Reshaping a nanobody against a YchJ-like protein

The target is a YchJ-like middle NTF2-like domain-containing protein from Thalassotalea, possibly just one domain of it.

Target sequence: MLCLCGSKQNENACCKRIVEGSRVANFPEQLMRSRYYSYAVKNVNYLCNTYTSPQKVASLKADISAWCQQTQWLKLVIHDAENISREEFMQRASNAQSSLLPTVTFSAFFIVDNVYCQMSEKSRFTVEDNQWRYESGDVIEQIEIAKLTRNSPCPCESGKKYKRCCMR

Starting nanobody: QVQLVESGGGLVQAGGTLKLSCAASGSSLFFPKMAWYRQAPGKQRELVASIFVSRILNYADSVKGRFTISKDNAENTLYLRMNSLKPEDTAVYYCKAELFGLLVPDSYWGQGTQVTVSS

Predicted starting complex, target first:
Amino acid sequence: MLCLCGSKQNENACCKRIVEGSRVANFPEQLMRSRYYSYAVKNVNYLCNTYTSPQKVASLKADISAWCQQTQWLKLVIHDAENISREEFMQRASNAQSSLLPTVTFSAFFIVDNVYCQMSEKSRFTVEDNQWRYESGDVIEQIEIAKLTRNSPCPCESGKKYKRCCMR
Amino acid sequence: QVQLVESGGGLVQAGGTLKLSCAASGSSLFFPKMAWYRQAPGKQRELVASIFVSRILNYADSVKGRFTISKDNAENTLYLRMNSLKPEDTAVYYCKAELFGLLVPDSYWGQGTQVTVSS
């Protein structure tokens, strides 16, 4: 089965191994793709664990769970990724006066309450406990693409009507 | 630049009804978590009601049964229907919206709308 993150790799060679813990994300893009995969498969624990510590507020798990339950994720497009290895980042950070964090810029496409939406973001990553974490980001765009009706073409591009595809 | 614009406030007699609206302007962003807060003169800002796309609702005890929060996800508009208004409901009412997605939530506040309930 191809990975839901859109890498065109088998999931067992991509996000599934990272999320299951048998492989570590070495680069920011791999963490980003694994978090998207986790939204798509509703793996709330992985999502919560991959935020930086200041982000892990008391309401986080409940809020992420509710968001996962309300959304259906269709597509991820990576526009740009500053892929530095975890080792190289930690070496740079120990030597540097700079606090610049590597970024990944992406668009993600999803359905919420029958509205087909796009979000675009430039996300920053850091290393915490020897693993990549999602630190912060800048929203570039968050758009309603279409309001879906039962007979709308399904936005997943299956060729089916919405009622016979993603609406189910 | 995102702006949240509240409307529907005003002067009303005790026992009356108002409906507040909050809409984003200058952006097509949608907000999965939204809330109403209020601040009476000399008091701290307090949560009145909140809604998440999952329909998780919180109401302040002082407004339960009288106020109803709702959200039109298609229009990304938050509403507060206020029935049986009392003088103690007099306050500036603020809309708060939070972004969720792949980020830590970031929040936006409206400028507020005045609600005055006369006895």

The starting binder has no reliably defined position on the target. Every structure and binding effect here is computed, resting on a prediction model's judgment of the interface and not on measurement. Numbering is sequential along each chain, without an antibody scheme. Replacements always refer to the binder, and each round modifies the current lead, initially the starting design.

1. Scoring of F52M+V53Y+R55L+F100K places its predicted binding below that of the current lead. Three replacements alter CDR2, and the fourth puts a charge in CDR3. Neither design settles on the target, so contacts cannot explain the decline.

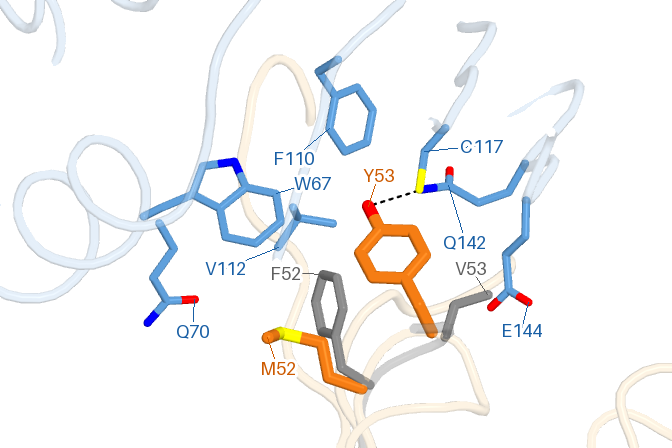
V53Y and F52M near target W67, Q70 and V112, with the old binder laid onto the new pose, old side chains gray, new ones orange and target residues blue. Throughout, dashed lines are the polar contacts of just the one model drawn; some don't hold up in repeat predictions, and the text doesn't count them.

2. If L29E+F30I+V53S+G101P is introduced, the predicted verdict is impairment. These replacements reduce hydrophobic surface in CDR1 and CDR2 and stiffen CDR3, but placement remains too uncertain to identify a cause.

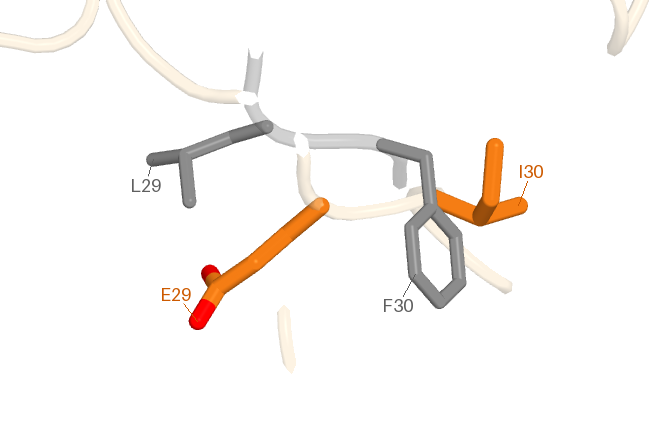
F30I and L29E, with the old binder laid onto the new pose and no target residue close enough to draw.

3. The computed effect of S28N+F100I on binding is roughly neutral. CDR1 gains an amide and CDR3 loses a ring, still without a dependable pose. The starting design remains the lead.

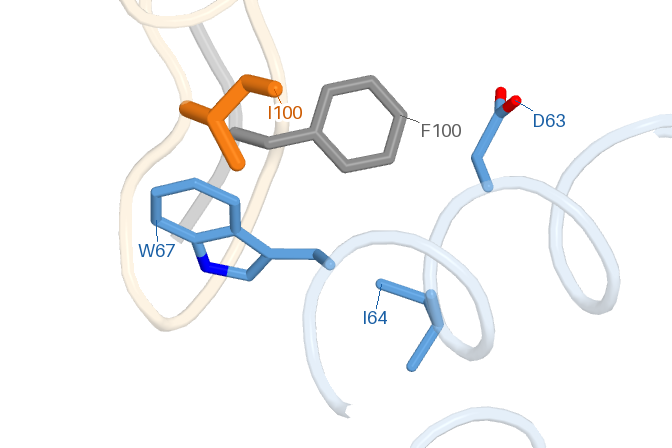
F100I beside target D63, I64 and W67.

4. Given S54T+L99M+L103F+P105I, the binder is predicted to hold the target more tightly. A defined pose emerges. In CDR3, F103 nestles against target M32, R35, Y39, F106 and Y134, while its backbone hydrogen-bonds to target Y51 and E121. Binder M99 meets target V139, whereas T54 and I105 only graze the surface. A ring plausibly suits this aromatic-rich pocket, although no replacement is tested alone. All four are carried forward.

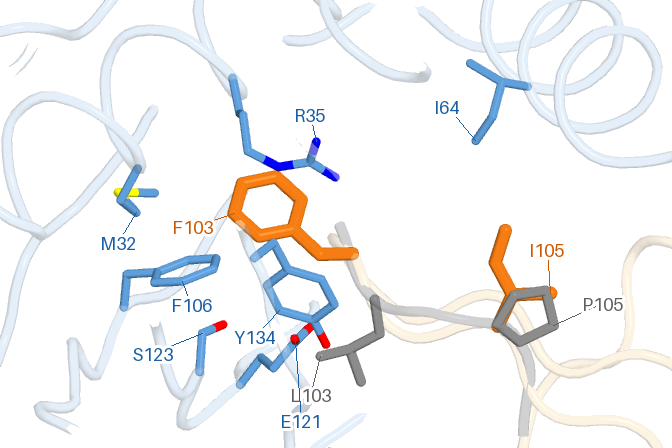
L103F and P105I among target M32, R35, I64, F106 and Y134.

5. The binder with F30R+F100D+G101K+I105P is predicted to underperform the current lead badly. The defined pose disappears. In the lead, binder F30 lies against target W67 and V112, and binder F100 against target D63 and W67. Charges are probably poor substitutes for these rings, especially an aspartate beside the target's D63.

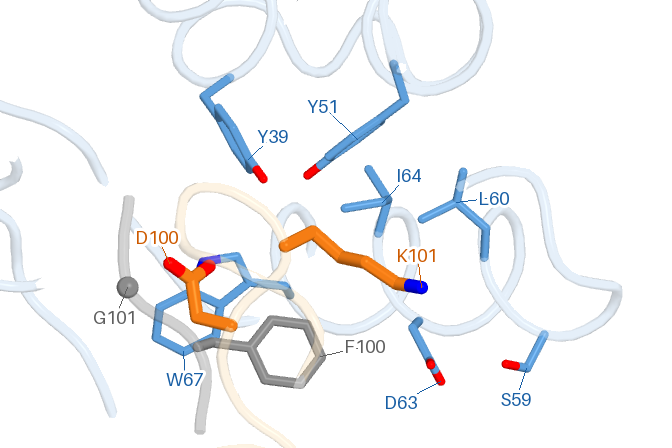
G101K and F100D laid onto the earlier pose, near target Y39, D63 and W67.

6. Scoring puts F30S+V53A below the current lead in predicted binding. In CDR1, S30 keeps none of the phenylalanine's contacts, including a backbone hydrogen bond to target Q142. In CDR2, A53 still touches target Q70 but no longer reaches V112 or D113. The smaller side chains apparently cover too little surface.

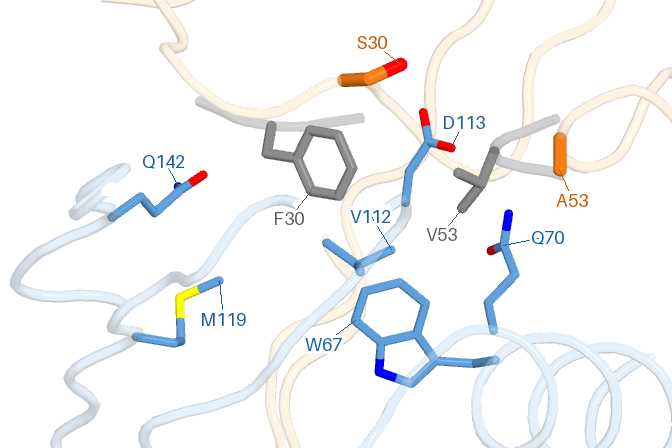
V53A and F30S near target W67, Q70, V112 and Q142.

7. With T54E+D106R, the predicted verdict is a large improvement. Binder position 54, previously just brushing target Q70 and D113, now forms a salt bridge with target K147. Binder R106 hydrogen-bonds to the backbone of target G137, where aspartate had no stable partner. Both longer side chains may help by reaching new polar groups. Binder F30 also leaves target W67 for C117 and I143, pairing backbones with Q142. This design becomes the lead.

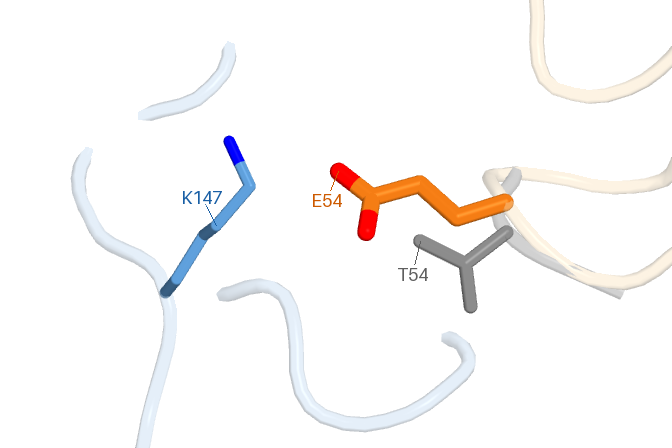
T54E and target K147, with the old binder laid onto the new pose.

8. The predicted effect of R55K+R106H is strongly negative. Binder K55 keeps the positive charge but loses arginine's salt bridge to target D113. Binder H106 rests on target V139 instead of bonding to G137, and binder F30 loses target Q142 and I143. Arginine's reach and multiple hydrogen-bond donors may matter at either position.

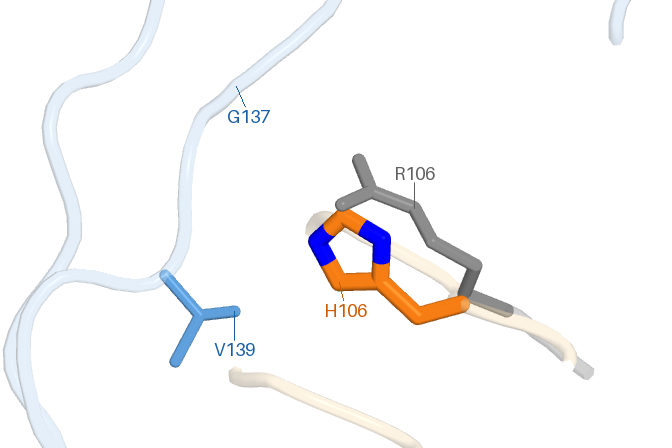
R106H beside target G137 and V139.

9. If given R55Y+L102M, the binder is expected to bind far worse. Binder Y55 trades the salt bridge with target D113 for contact with Q70. Binder M102 occupies leucine's pocket among target Y36, Y39, W73 and F106, but its backbone bond moves from target R35 to Y39. Binder F30 again loses target Q142 and I143, so the cost may be spread across loops.

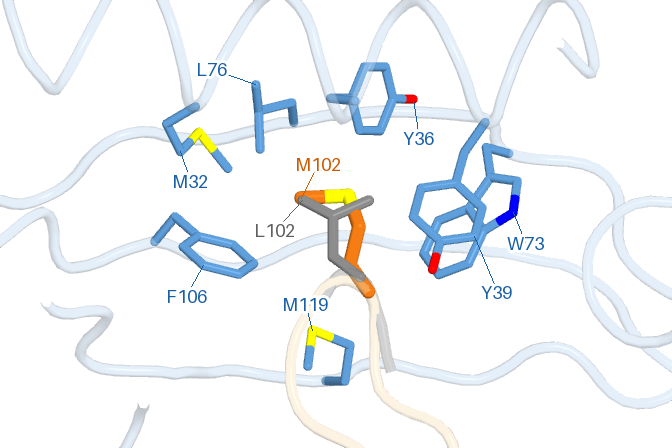
L102M among target M32, Y36, Y39, W73 and F106.

10. The binder with L29G+F30I+M99P+L102I is expected to fall far short of the current lead. No reliable pose survives. Binder F30 and L102 both had extensive contacts, and isoleucine, which branches nearer the backbone, may fit those sites poorly. The new glycine and proline could also disturb loop shape.

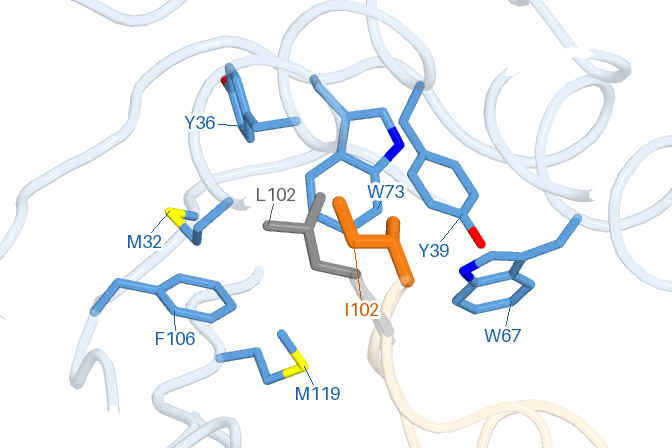
L102I with target Y36, Y39, W73 and F106.

11. Scoring places F100M+G101F far below the current lead in predicted binding. Binder M100 retains contact with target D63 and W67 but loses a backbone bond to Q142. Binder F101 touches target M119 and Q142, giving up glycine's backbone bond to W67. Binder L102 also loses its bond to target R35, suggesting that the added bulk displaces CDR3.

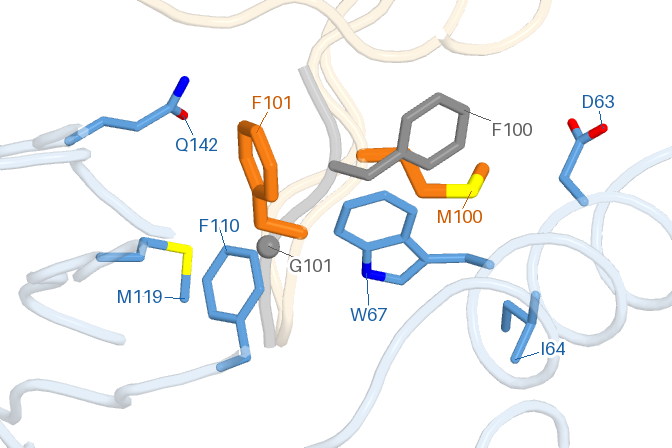
G101F and F100M near target D63, W67, M119 and Q142.

12. If L29F+F52W is introduced, the predicted verdict is essentially no change. Binder F29 lies along target V139, I140 and E141, where leucine only skimmed Q142. Binder W52 keeps most of phenylalanine's contacts and adds a hydrogen bond to target Q70. The extra contacts bring no clear benefit, and the lead stands.

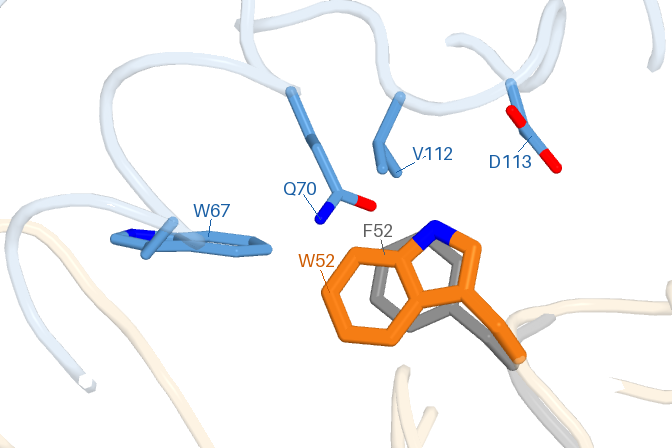
F52W beside target W67, Q70, V112 and D113.

13. The predicted effect of S28I+M99L is positive. Binder I28 has no steady partner, whereas serine lightly touched target Q142 and I143. The restored L99 meets target M119 in place of V139 and Q142. The gain may be indirect: CDR1 resettles, with S27 hydrogen-bonding to target E144 and L29 contacting target V115 and E144, although F30 loses its backbone pairing with target Q142. Both replacements are carried forward.

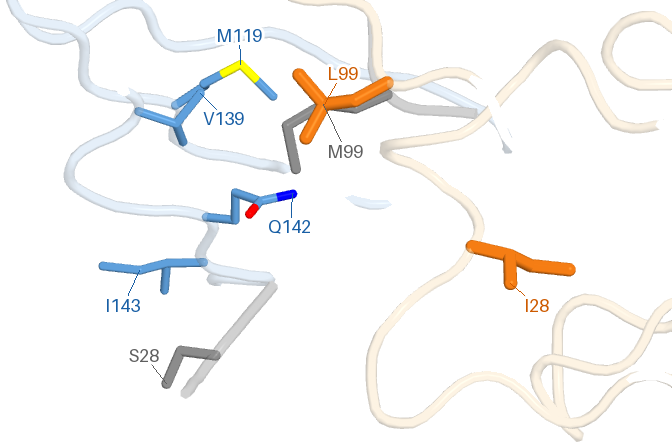
M99L and S28I near target M119, V139, Q142 and I143.

14. Given L29I+F52W+G101L+F103R, the binder is predicted to bind much worse. Binder I29 and W52 preserve their predecessors' contacts, pointing toward CDR3. There, L101 presses against target W67, F110 and M119 and loses the backbone bond to W67. Binder R103 approaches target E121 but abandons M32, R35, F106 and F125, probably leaving the ring's pocket poorly filled.

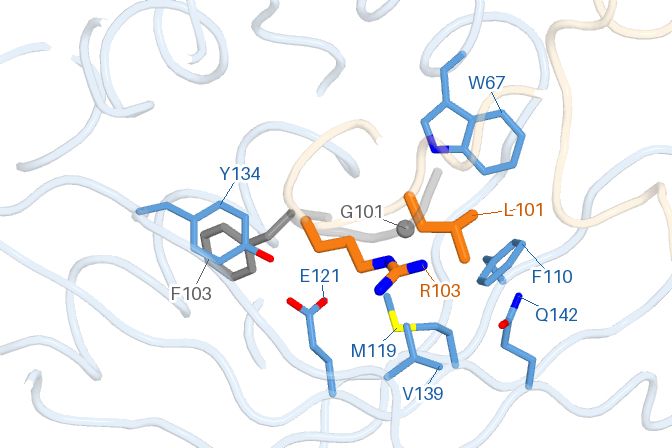
F103R and G101L among target W67, F110, M119, E121 and Y134.

15. The binder with F100M+L102Q is predicted to trail the current lead by a wide margin. Binder M100 loses target W67. Binder Q102 adds a backbone bond to target Y39 but gives up leucine's contacts with M32, Y36, W73 and F106. A polar amide seems ill suited to this hydrophobic pocket.

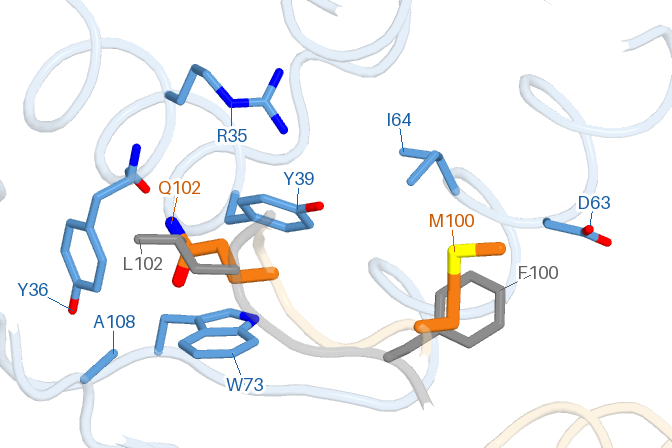
L102Q and F100M near target R35, Y36, Y39, D63 and W73.

16. Scoring ranks S27H+G101V+L102R+R106F far below the current lead in predicted binding. The pose becomes uncertain. These binder positions had supplied hydrogen bonds to target E144, W67, R35 and G137, respectively. A charge in leucine's pocket is one plausible cause among several.

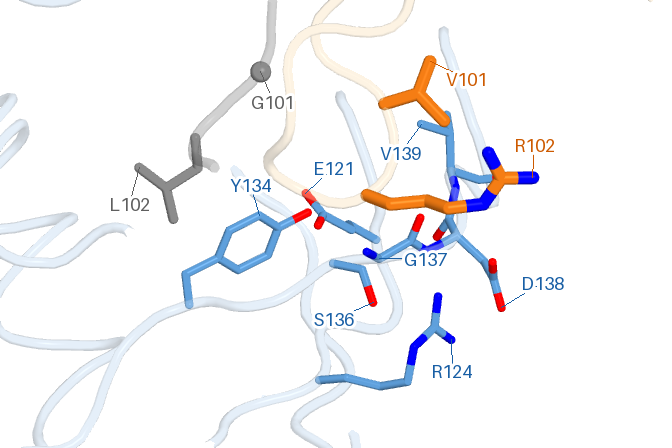
L102R and G101V laid onto the earlier pose, near target E121, Y134 and V139.

17. With F100Y+L102Y, the predicted verdict is severe impairment. Binder Y100 keeps its contacts and gains a hydrogen bond to target D63. Binder Y102, however, loses target W73 and shifts its backbone bond from R35 to Y39, while neighboring F103 loses target F125. The larger side chain may unsettle the loop despite the added bond.

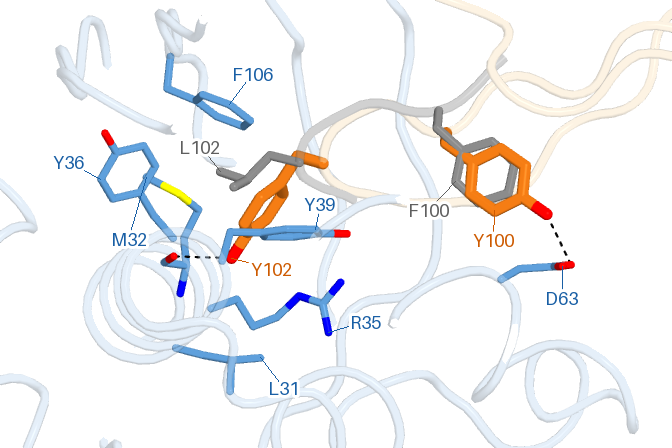
L102Y and F100Y among target M32, R35, Y36, Y39 and D63.

18. The computed effect of S27P+F30G+F100S+R106I is strongly negative. No dependable pose remains. The binder loses the ring lying against target F110, C117, M119, Q142 and I143, the ring covering target W67, and side chains that can donate hydrogen bonds to target E144 and G137. These losses probably compound.

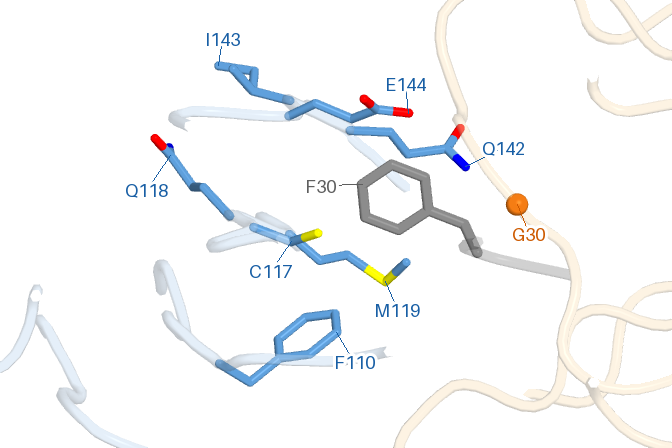
F30G laid onto the earlier pose, near target F110, C117, M119 and I143.

The best design overall comes from round 13. It carries S28I+S54E+L103F+P105I+D106R relative to the start, has a confidently modelled interface and is predicted to bind far better.

Final nanobody: QVQLVESGGGLVQAGGTLKLSCAASGSILFFPKMAWYRQAPGKQRELVASIFVERILNYADSVKGRFTISKDNAENTLYLRMNSLKPEDTAVYYCKAELFGLFVIRSYWGQGTQVTVSS

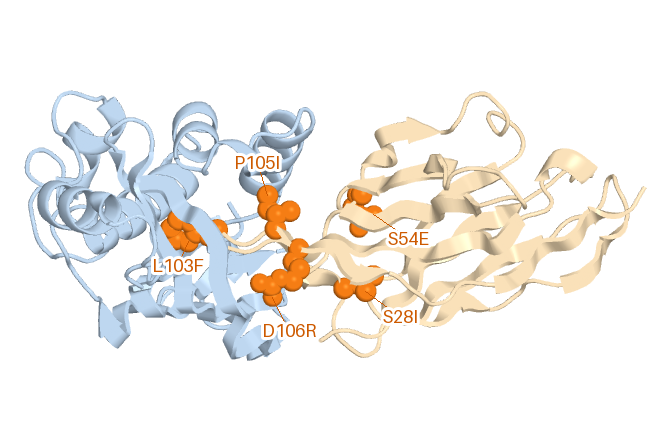
The final complex, with the target pale blue, the binder pale orange and side chains that differ from the start shown as orange spheres.

The predictions favor a hydrophobic CDR3 tip on this target: leucine at binder position 102 among target M32, Y36, Y39, W73 and F106, and phenylalanine at 103 against target M32, R35, F106, F125 and Y134. Backbone hydrogen bonds from binder residues 101 to 104 hold the loop to target W67, R35, Y51 and E121, and glycine at 101 appears to give it room.

Around this core, the predictions favor binder F30 on the target surface around F110, C117 and M119, and aromatic rings at binder positions 52 and 100 against target W67. At the rim, binder S27, K33 and R106 pair with target E144, D63 and the G137 backbone. The case for binder E54 is less clear, since it ends up near the like-charged target D113 without its earlier salt bridge.

The predictions disfavor shrinking binder F30, enlarging G101, replacing L102 and putting charges at the hydrophobic anchors. Because every round combines replacements, these preferences remain inferences from recurring patterns.